# Mutating an antibody Fv against CcmA

The target is CcmA from Saccharospirillaceae, the ATPase of an ABC transporter involved in cytochrome c biogenesis: MPELLKAADLFCERDERILFADLSFAVDQGEILHIQGANGAGKTTLLRRLVGLSWVVEGNVTWHAPVADGDALDGNRFWYLAHRPAVTLLQTPLENLAFAMALHNQVLAPEALWQALSTVGLRGYEDVPAHSLSAGQQRRVSLARLYLDLPEVRLWLLDEPFTALDASAVNQLEQRIVSFAEQGGTVIMTSHHGLHHAAVRPLHIGAPL

The starting antibody Fv is: VH: QVQLQESGPGLVKPSETLSLTCTVSGFSIDEWKWHWVRQAPGKGLEWLGVIGPKDRTEYNTPFTSRLTISVDTSKNQFSLKLSSVTAADTAVYYCARQESSSIQHWGQGTLVTVSS VL: EIVLTQSPDFQSVTPKEKVTITCRASQSVRFKLHWYQQKPDQSPKLLIKHALILQSGIPSRFSGSGSGTDFTLTINSLEAEDAATYYCQQTRNKPATFGQGTKLEIK

Computed backbone of the complex, before any changes:
């Protein structure tokens, strides 16, 4: 399996203490990296460093084809889902998805967008402004993009993607993550929910006790 | 596994340009940050500058008008040129690779003497 | 520019002694302070990075402590091979600066 990511000698400090140091790892295409550790151990900070959204973490991060654009991630080749949903509240779920697609230079038939929204449990809410939705429904607006067929997107970086989902939605997202990885996609995630699959690799950060 | 080797003339005349090359083995040069550090005889370490990805350079303030650091990726080398040298530029010159923010790998150093 | 002042400049020491070298920064460098050992006619060698992190292959008698402005390198039971000059370096602010050095000699 070709290497997609190499991280070497990562170091992070916050509030006069070291969160992690000497952290090195690699991720191959088709793997699911499960970042583990206590709250406050730096899981979100590590994800943001890998995306290129934060540089408080020192060390070398190298991305390779097909997701690399020079030394960094290609913005059209990955989804990043932060812990807080990135939902435009004045827009409908359909408009939110279409905007996300446009930012990735993609156009899909409206039926594909409707189907993705139906899959995450938003049937009948496609035309309701997002501010009218519950927090859980707003979360599902952001998750809907994971159910689009976008061959160009080969990497998912997911920060606590199972939060606020009921048991059936958790199972559905787990199946989608596994299917994406089996098709050669790569997932890097934080989660309290464990995945049982051969492609899952744990990465523990922070000190125990 | 990473090896760095400085090369260049050991003697340079005053007012001329000091030119050194560092040959790197074991790693691709275009993914890391590469430093030049010097040490005058009997003195401490003096940081000269660094070159990183996309040929981005930073130079120590006294050297900004005289110092050029460059990379030749086809040869896996980076270079130092210091113009208008004087006897004060006599030193051992080290090339080195940065890891995190510290310098982990050093060349063996090469003495350059500035003398007429 | 951040100035690093090491203390002492020179120390003559007996084997098995505990040795302490200090480095004081003119302003906070948080944990971005590194310690190097340089033996005569050799290149510097990284001992400790980020104030606290002992490097692979460095004997456990070496340790680092401190953060912010005050840092210490400790050699718990000095050995003859530890005779060298020791430098601190900060990398919080440009230019990256070194302390003036501390020379240890064995009696």

Binder residues are marked HC (heavy chain) or LC (light chain), and unmarked residues are the target's. Numbering runs sequentially along each chain.

The site is an acidic stretch of strands and loops. Initially, Asp9, Glu13, Asp22 and Glu58 pair with basic LC side chains, while Phe11 meets LC His50 and Ile18 meets LC Phe31. Every structure and binding outcome here is computed rather than measured.

Each round mutates the template, meaning the best design so far.

## Round 1

Q: Is the variant with HC Trp32Asn, HC Glu99Lys, HC Gln104Asp and LC Lys32Arg predicted to bind more strongly?

A: Yes, predicted binding is stronger, and this becomes the template. HC Glu99 sits near the similarly charged Asp9, whereas lysine forms a salt bridge with it. Turning repulsion into attraction plausibly helps, though no mutation is tested alone. LC Arg32 keeps the bridges to Glu13 and Glu58, HC Asn32 only grazes Asn60, and HC Asp104 makes no lasting contact. LC Lys49 loses its bridge to Asp9.

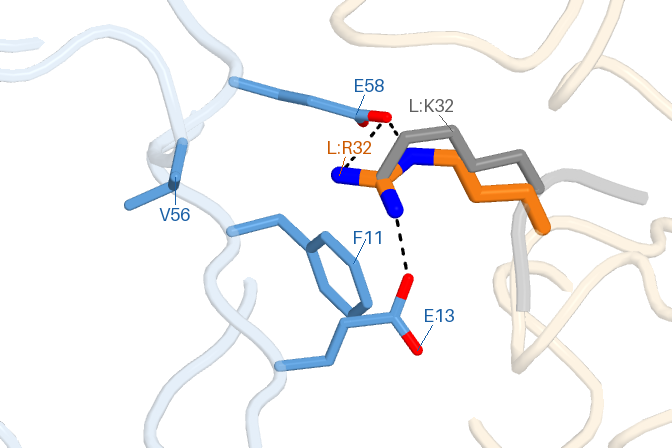
LC Lys32Arg is shown with Glu13 and Glu58, with the old side chain gray, the new one orange and target residues blue. In every panel, a dashed line is a polar contact in that particular model; the text follows the consensus of the predictions, so the two can differ.

## Round 2

Q: Before I order LC Phe31Tyr with LC Arg32Trp, do they hurt binding?

A: Yes, predicted binding suffers badly, and no reliable pose emerges. Tryptophan cannot replace arginine's salt bridges to Glu13 and Glu58, a likely cost, although the tyrosine may also contribute.

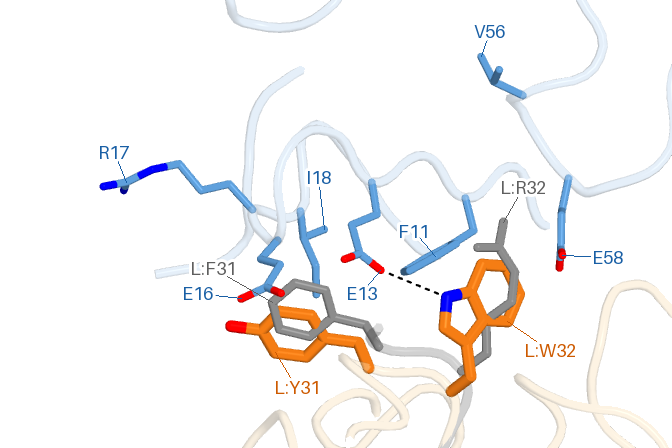
LC Phe31Tyr and LC Arg32Trp are shown with Glu13, Ile18 and Glu58.

## Round 3

Q: Quick check on HC Ser100Arg, LC Arg32Lys, LC Ala51Gly and LC Arg92Leu: gain, loss or wash?

A: A large predicted loss, with no trustworthy pose. In the template, HC Ser100 and LC Arg32 both engage Glu58, while the other two positions lack steady contacts. Disruption around Glu58 is therefore a reasonable guess.

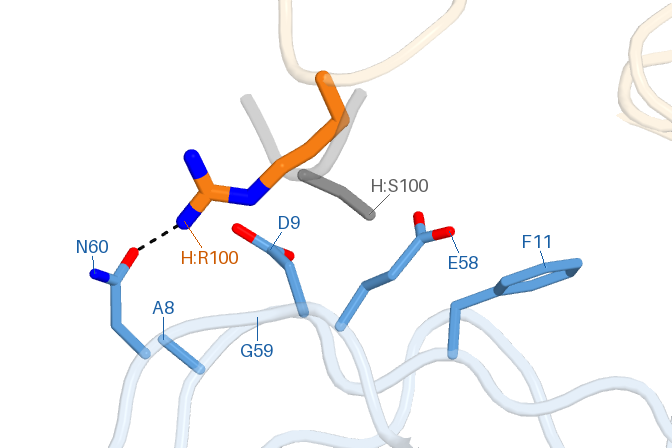
HC Ser100Arg is shown with Asp9, Phe11 and Glu58.

## Round 4

Q: I'm worried HC Glu31Ser, HC Ser100Ala, LC Arg32Ser and LC Leu52Gly might wreck binding. Should I be?

A: Yes, binding is predicted to worsen sharply. The pose is uncertain, but the mutations remove a hydroxyl that bonds to Glu58, a charge that pairs with Glu13 and Glu58, and a leucine resting against Ile18.

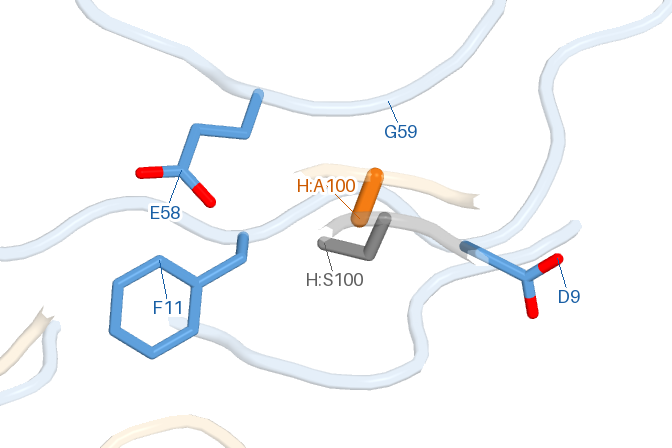
HC Ser100Ala is shown with Asp9, Phe11 and Glu58.

## Round 5

Q: Are HC Ser28Pro, HC Lys54Gly, HC Gln98Glu and LC Phe31Thr together predicted to strengthen binding?

A: No, predicted binding is weaker. LC Phe31 lies across Glu13, Glu16, Arg17 and Ile18. The smaller threonine hydrogen-bonds to Glu13 but packs against only Glu16 and Ile18, which may loosen the fit. HC Ser100 and LC His50 lose their hydrogen bonds to Glu58, and HC Gly54 gives up a salt bridge to Asp71. The other mutated positions make no steady contact.

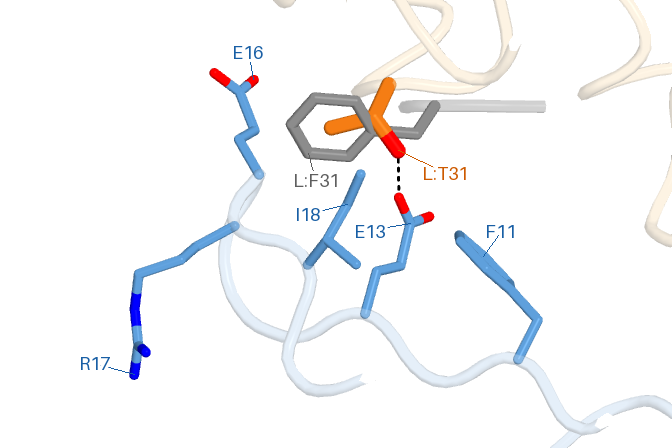
LC Phe31Thr is shown with Glu13, Glu16, Arg17 and Ile18.

## Round 6

Q: Before LC Phe31Gln and LC Arg32Lys go on the order sheet, do they hurt binding?

A: Yes, modelled binding suffers greatly, leaving no dependable pose. Lysine bridges Glu13 and Glu58 in the starting design, so suspicion falls more on losing the aromatic ring, though the effects are not separated.

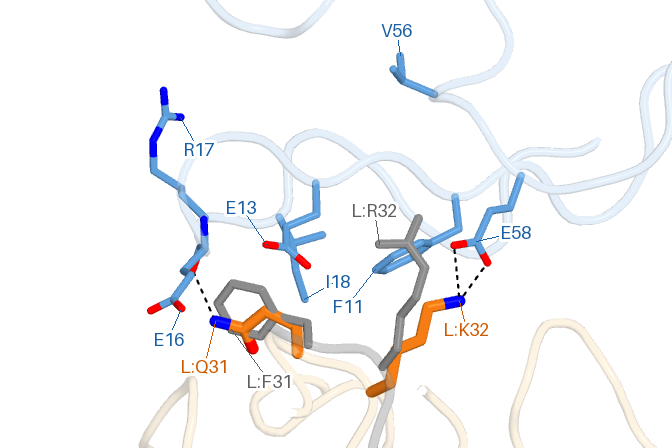
LC Phe31Gln and LC Arg32Lys are shown with Glu13, Ile18 and Glu58.

## Round 7

Q: HC Ser100Arg with LC Phe31Thr: gain, loss or wash?

A: A predicted loss. LC Thr31 retains contact with Glu13 and Glu16 through Ile18, but HC Arg100 trades a hydrogen bond to Glu58 for contact with Gly59. HC Ser101 and LC His50 also lose their bonds to Glu58, suggesting that added positive charge cannot substitute for well-placed polar groups.

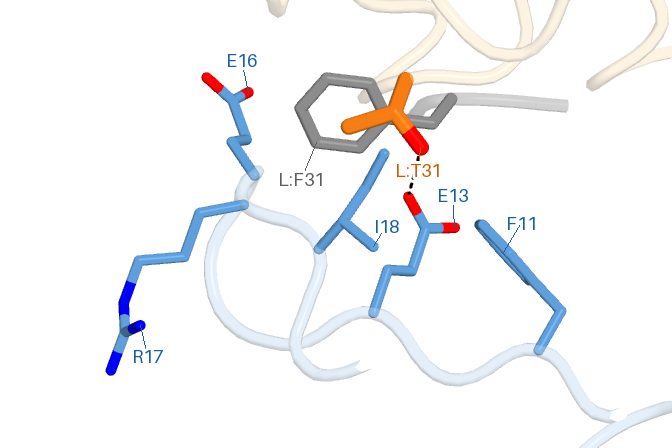
LC Phe31Thr is shown with Glu13, Glu16, Arg17 and Ile18.

## Round 8

Q: Should I worry that HC Ser101His and LC His50Trp might wreck binding?

A: Yes, in that binding is predicted to worsen. HC His101 preserves a hydrogen bond to Glu58. LC Trp50 still leans on Phe11 but lacks histidine's bond to Glu58, and HC Ser100 loses its own. The larger rings may disturb this polar cluster.

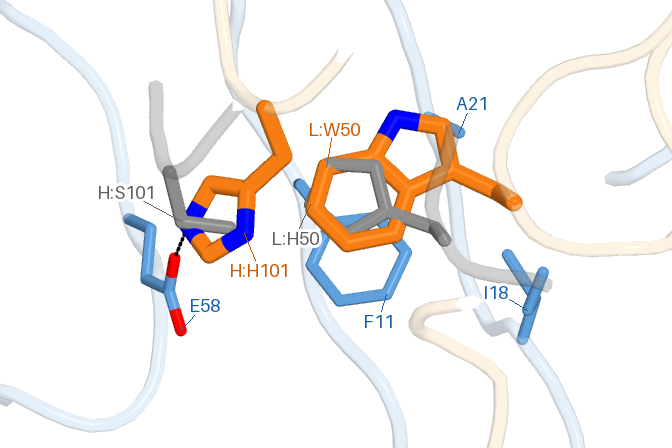
LC His50Trp and HC Ser101His are shown with Phe11 and Glu58.

## Round 9

Q: Is the variant with HC Lys54Gly and HC Ser102Asp predicted to bind more strongly?

A: Yes, computed binding is stronger, and both mutations join the template. Their own contacts do not explain it: HC Gly54 forfeits the bridge to Asp71, and HC position 102 has no steady contact before or after.

The benefit may come from neighbours settling differently. HC Glu31 gains a salt bridge to Lys6, HC Lys99 gains a backbone hydrogen bond to Asn60 while losing its Asp9 bridge, and HC Ser101 nestles against Glu58. HC Ser100 now bonds to the Asp9 backbone and no longer to Glu58.

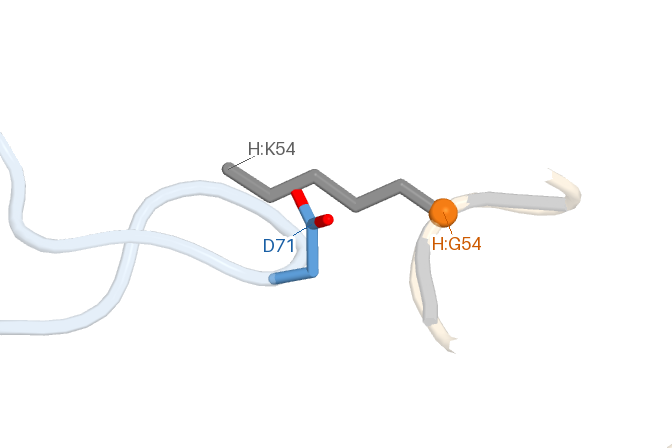
HC Lys54Gly is shown with Asp71, with the old binder laid onto the new pose.

## Round 10

Q: Before I order HC Arg56Lys, HC Ser100Thr, LC Phe31Thr and LC Arg92Leu, do they hurt binding?

A: Yes, predicted binding suffers severely. HC Lys56 drops arginine's bridge to Asp71, HC Thr100 loses the Asp9 backbone bond, and LC Thr31 covers less of the target. The recently gained links to Lys6 and Asn60 also vanish, so several losses probably add up. LC position 92 still has no steady contact.

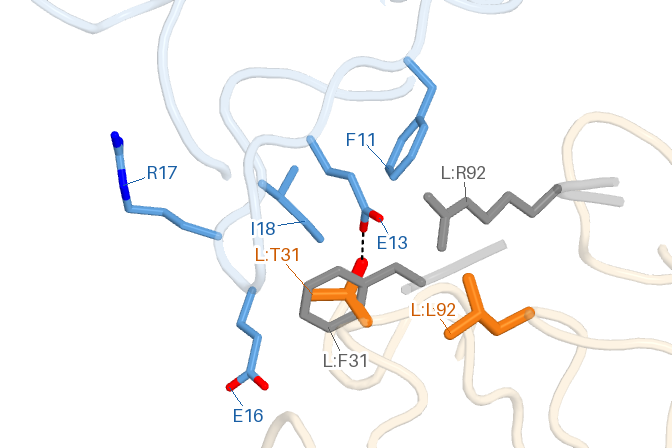
LC Phe31Thr and LC Arg92Leu are shown with Glu13, Glu16 and Ile18.

## Round 11

Q: Quick check on HC Ser100Thr and LC Leu52Ile: gain, loss or wash?

A: A large predicted loss, even though LC Ile52 packs more closely against Ile18. HC Thr100 touches Asp9 and Glu58 but lacks serine's bond to the Asp9 backbone, and HC Lys99 loses its bond to Asn60. Threonine's extra methyl may push this loop out of position.

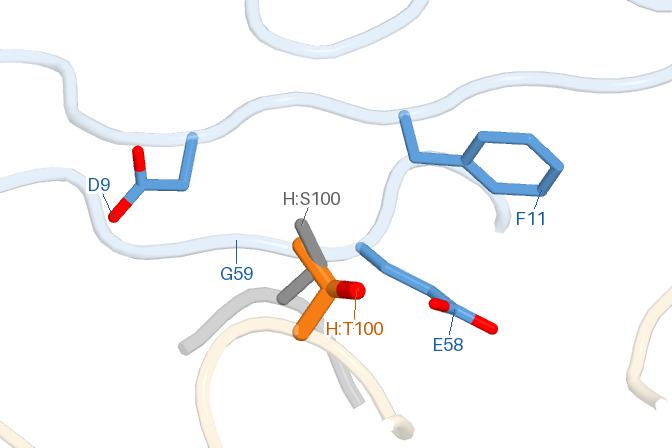
HC Ser100Thr is shown with Asp9, Phe11 and Glu58.

## Round 12

Q: I'm worried about HC Ser100His with LC Phe31Arg. Should I be?

A: Yes, binding is predicted to be far worse, and the pose is unresolved. Histidine may be too bulky for serine's place beside Asp9, and arginine may not reproduce phenylalanine's packing, despite the nearby acids.

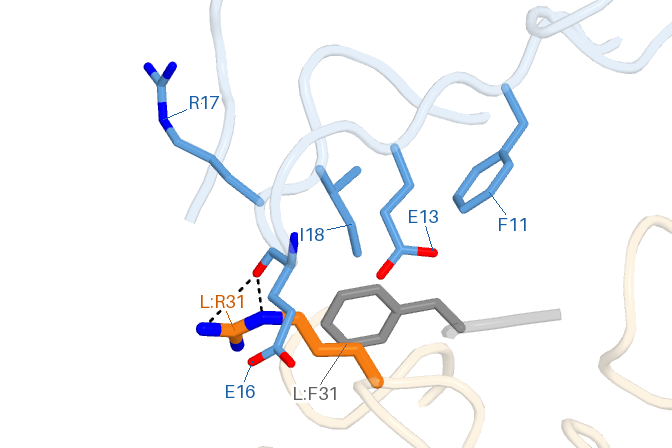
LC Phe31Arg is shown with Glu13, Glu16, Arg17 and Ile18.

## Round 13

Q: Are HC Asn32Asp, HC Arg56Lys, LC Lys49Ile and LC Ile53Thr together predicted to strengthen binding?

A: No, predicted binding is much weaker, without a credible pose. In the template, LC Lys49 bridges to Asp22 and HC Arg56 to Asp71, while the other two only brush the target. Removing one charge and shortening the other side chain could cost both bridges.

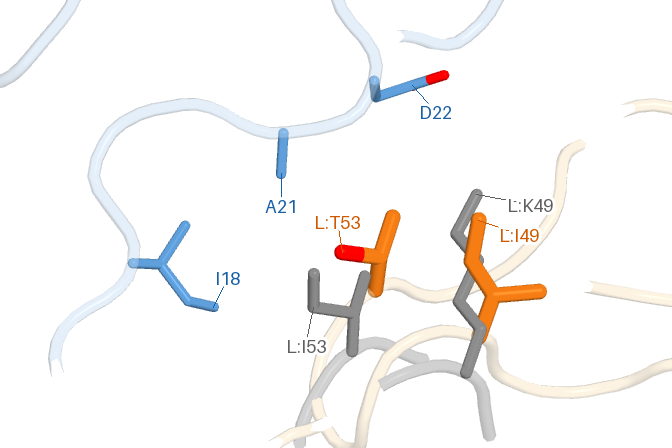
LC Ile53Thr and LC Lys49Ile are shown with Ile18, Ala21 and Asp22.

## Round 14

Q: Before I order HC Glu58Asp, HC Gln98Glu, HC Ser100Thr and HC Ser101Gly, do they hurt binding?

A: Yes, computed binding suffers heavily. The first two positions have little or no target contact, so the serines probably matter more. HC Thr100 loses the Asp9 backbone bond, and HC Gly101 lets go of the target's Glu58. The Lys6 and Asn60 links also break, although HC Lys99 regains its Asp9 bridge.

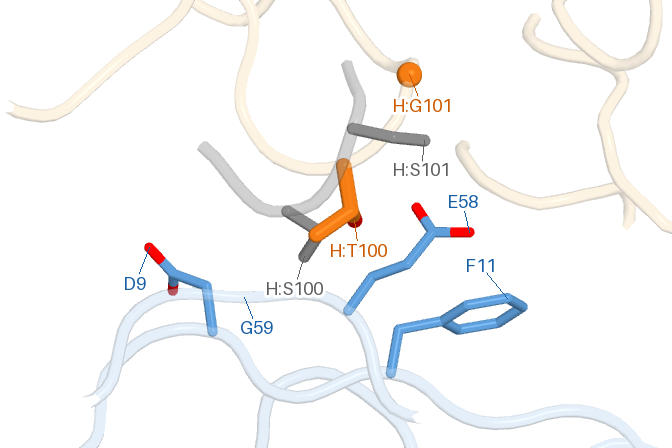
HC Ser100Thr and HC Ser101Gly are shown with the target's Asp9, Phe11 and Glu58.

## Round 15

Q: HC Ser101Arg with LC Arg30Asp: gain, loss or wash?

A: A large predicted loss, with no reliable structure to inspect. Arginine may not fit where serine bonds to Glu58, and LC Asp30 puts a negative charge at a position that touches Glu13, inviting repulsion.

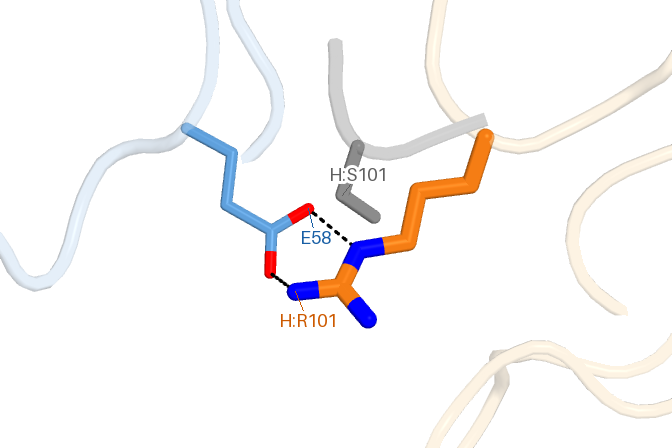
HC Ser101Arg is shown with Glu58.

## Round 16

Q: Should I worry that HC Gly54Lys, HC Ser100Arg, LC Arg30His and LC Arg32Tyr might wreck binding?

A: Yes, binding is expected to worsen greatly, and the binder cannot be placed with confidence. Tyrosine cannot supply the LC Arg32 salt bridges to Glu13 and Glu58, and HC Arg100 may crowd Asp9. Each mutation's share is unknown.

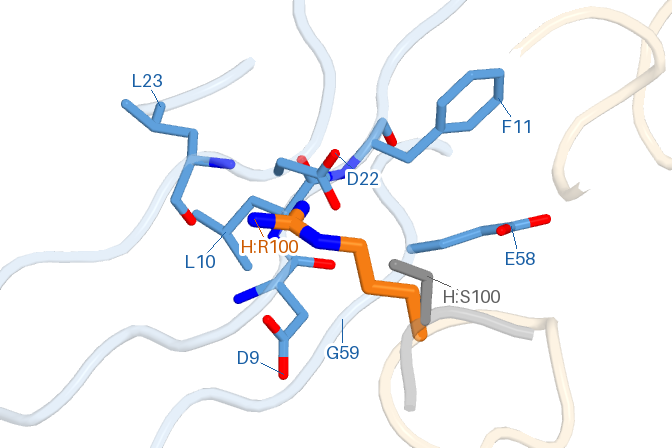
HC Ser100Arg is shown with Asp9, Phe11, Asp22 and Glu58, with the variant laid onto the earlier design's pose.

## Round 17

Q: Is the variant with HC Ser101Tyr and LC His50Tyr predicted to bind more strongly?

A: No, it is predicted to bind far more weakly. HC Tyr101 still engages Glu58 but loses the backbone hydrogen bond, while LC Tyr50 packs against Phe11 and Ala21 without bonding to Glu58. Bonds to Asn60 and Val56 disappear too, suggesting that the larger rings displace their neighbours.

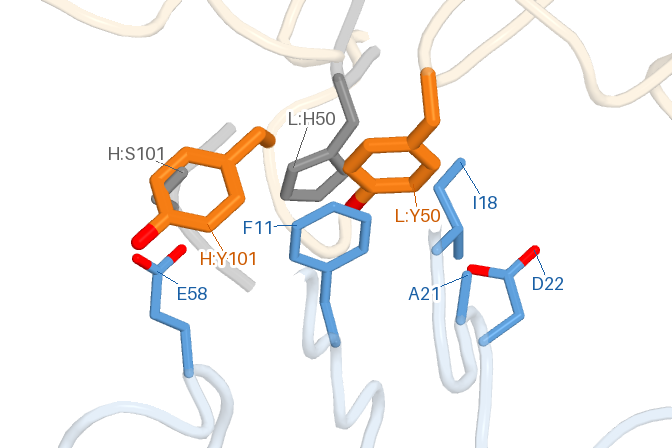
LC His50Tyr and HC Ser101Tyr are shown with Phe11, Ala21 and Glu58.

## What this target wants

The best design comes from round 9 and is predicted to bind far better than the start, with a confidently modelled interface. It carries HC Trp32Asn, HC Lys54Gly, HC Glu99Lys, HC Ser102Asp, HC Gln104Asp and LC Lys32Arg.

Its sequence is: VH: QVQLQESGPGLVKPSETLSLTCTVSGFSIDENKWHWVRQAPGKGLEWLGVIGPGDRTEYNTPFTSRLTISVDTSKNQFSLKLSSVTAADTAVYYCARQKSSDIDHWGQGTLVTVSS VL: EIVLTQSPDFQSVTPKEKVTITCRASQSVRFRLHWYQQKPDQSPKLLIKHALILQSGIPSRFSGSGSGTDFTLTINSLEAEDAATYYCQQTRNKPATFGQGTKLEIK

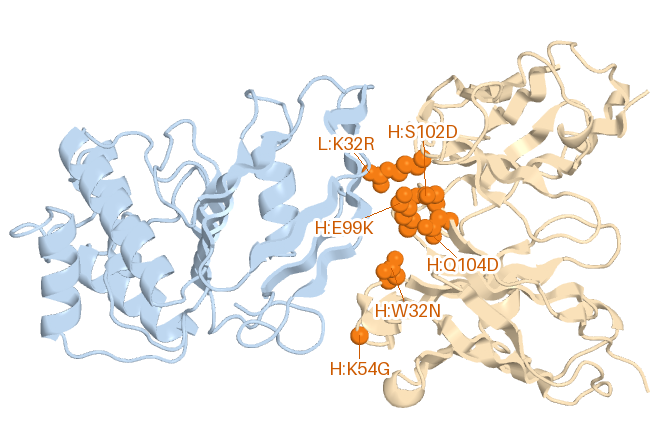
The whole final complex is shown with the target pale blue, the binder pale orange and side chains that differ from the start as orange spheres.

Because mutations always come in groups, preferences at single positions are inferences. The predictions favor complementary charges: LC Arg32 between Glu13 and Glu58, HC Lys99 beside Asp9 and Asp22, LC Lys49 at Asp22, HC Arg56 at Asp71, and HC Glu31 at Lys6.

They also favor phenylalanine at LC 31 to cover Glu13 and Glu16 through Ile18, and histidine at LC 50 to touch Phe11 while bonding to Glu58. At HC 100 and HC 101, they favor small serines that hydrogen-bond to the Asp9 backbone and Glu58, respectively.

The predictions argue against replacing those serines, even with threonine at HC 100 or positively charged arginine at either position. They also discourage placing acids beside the target's acids and trading hydrogen bonds for extra bulk.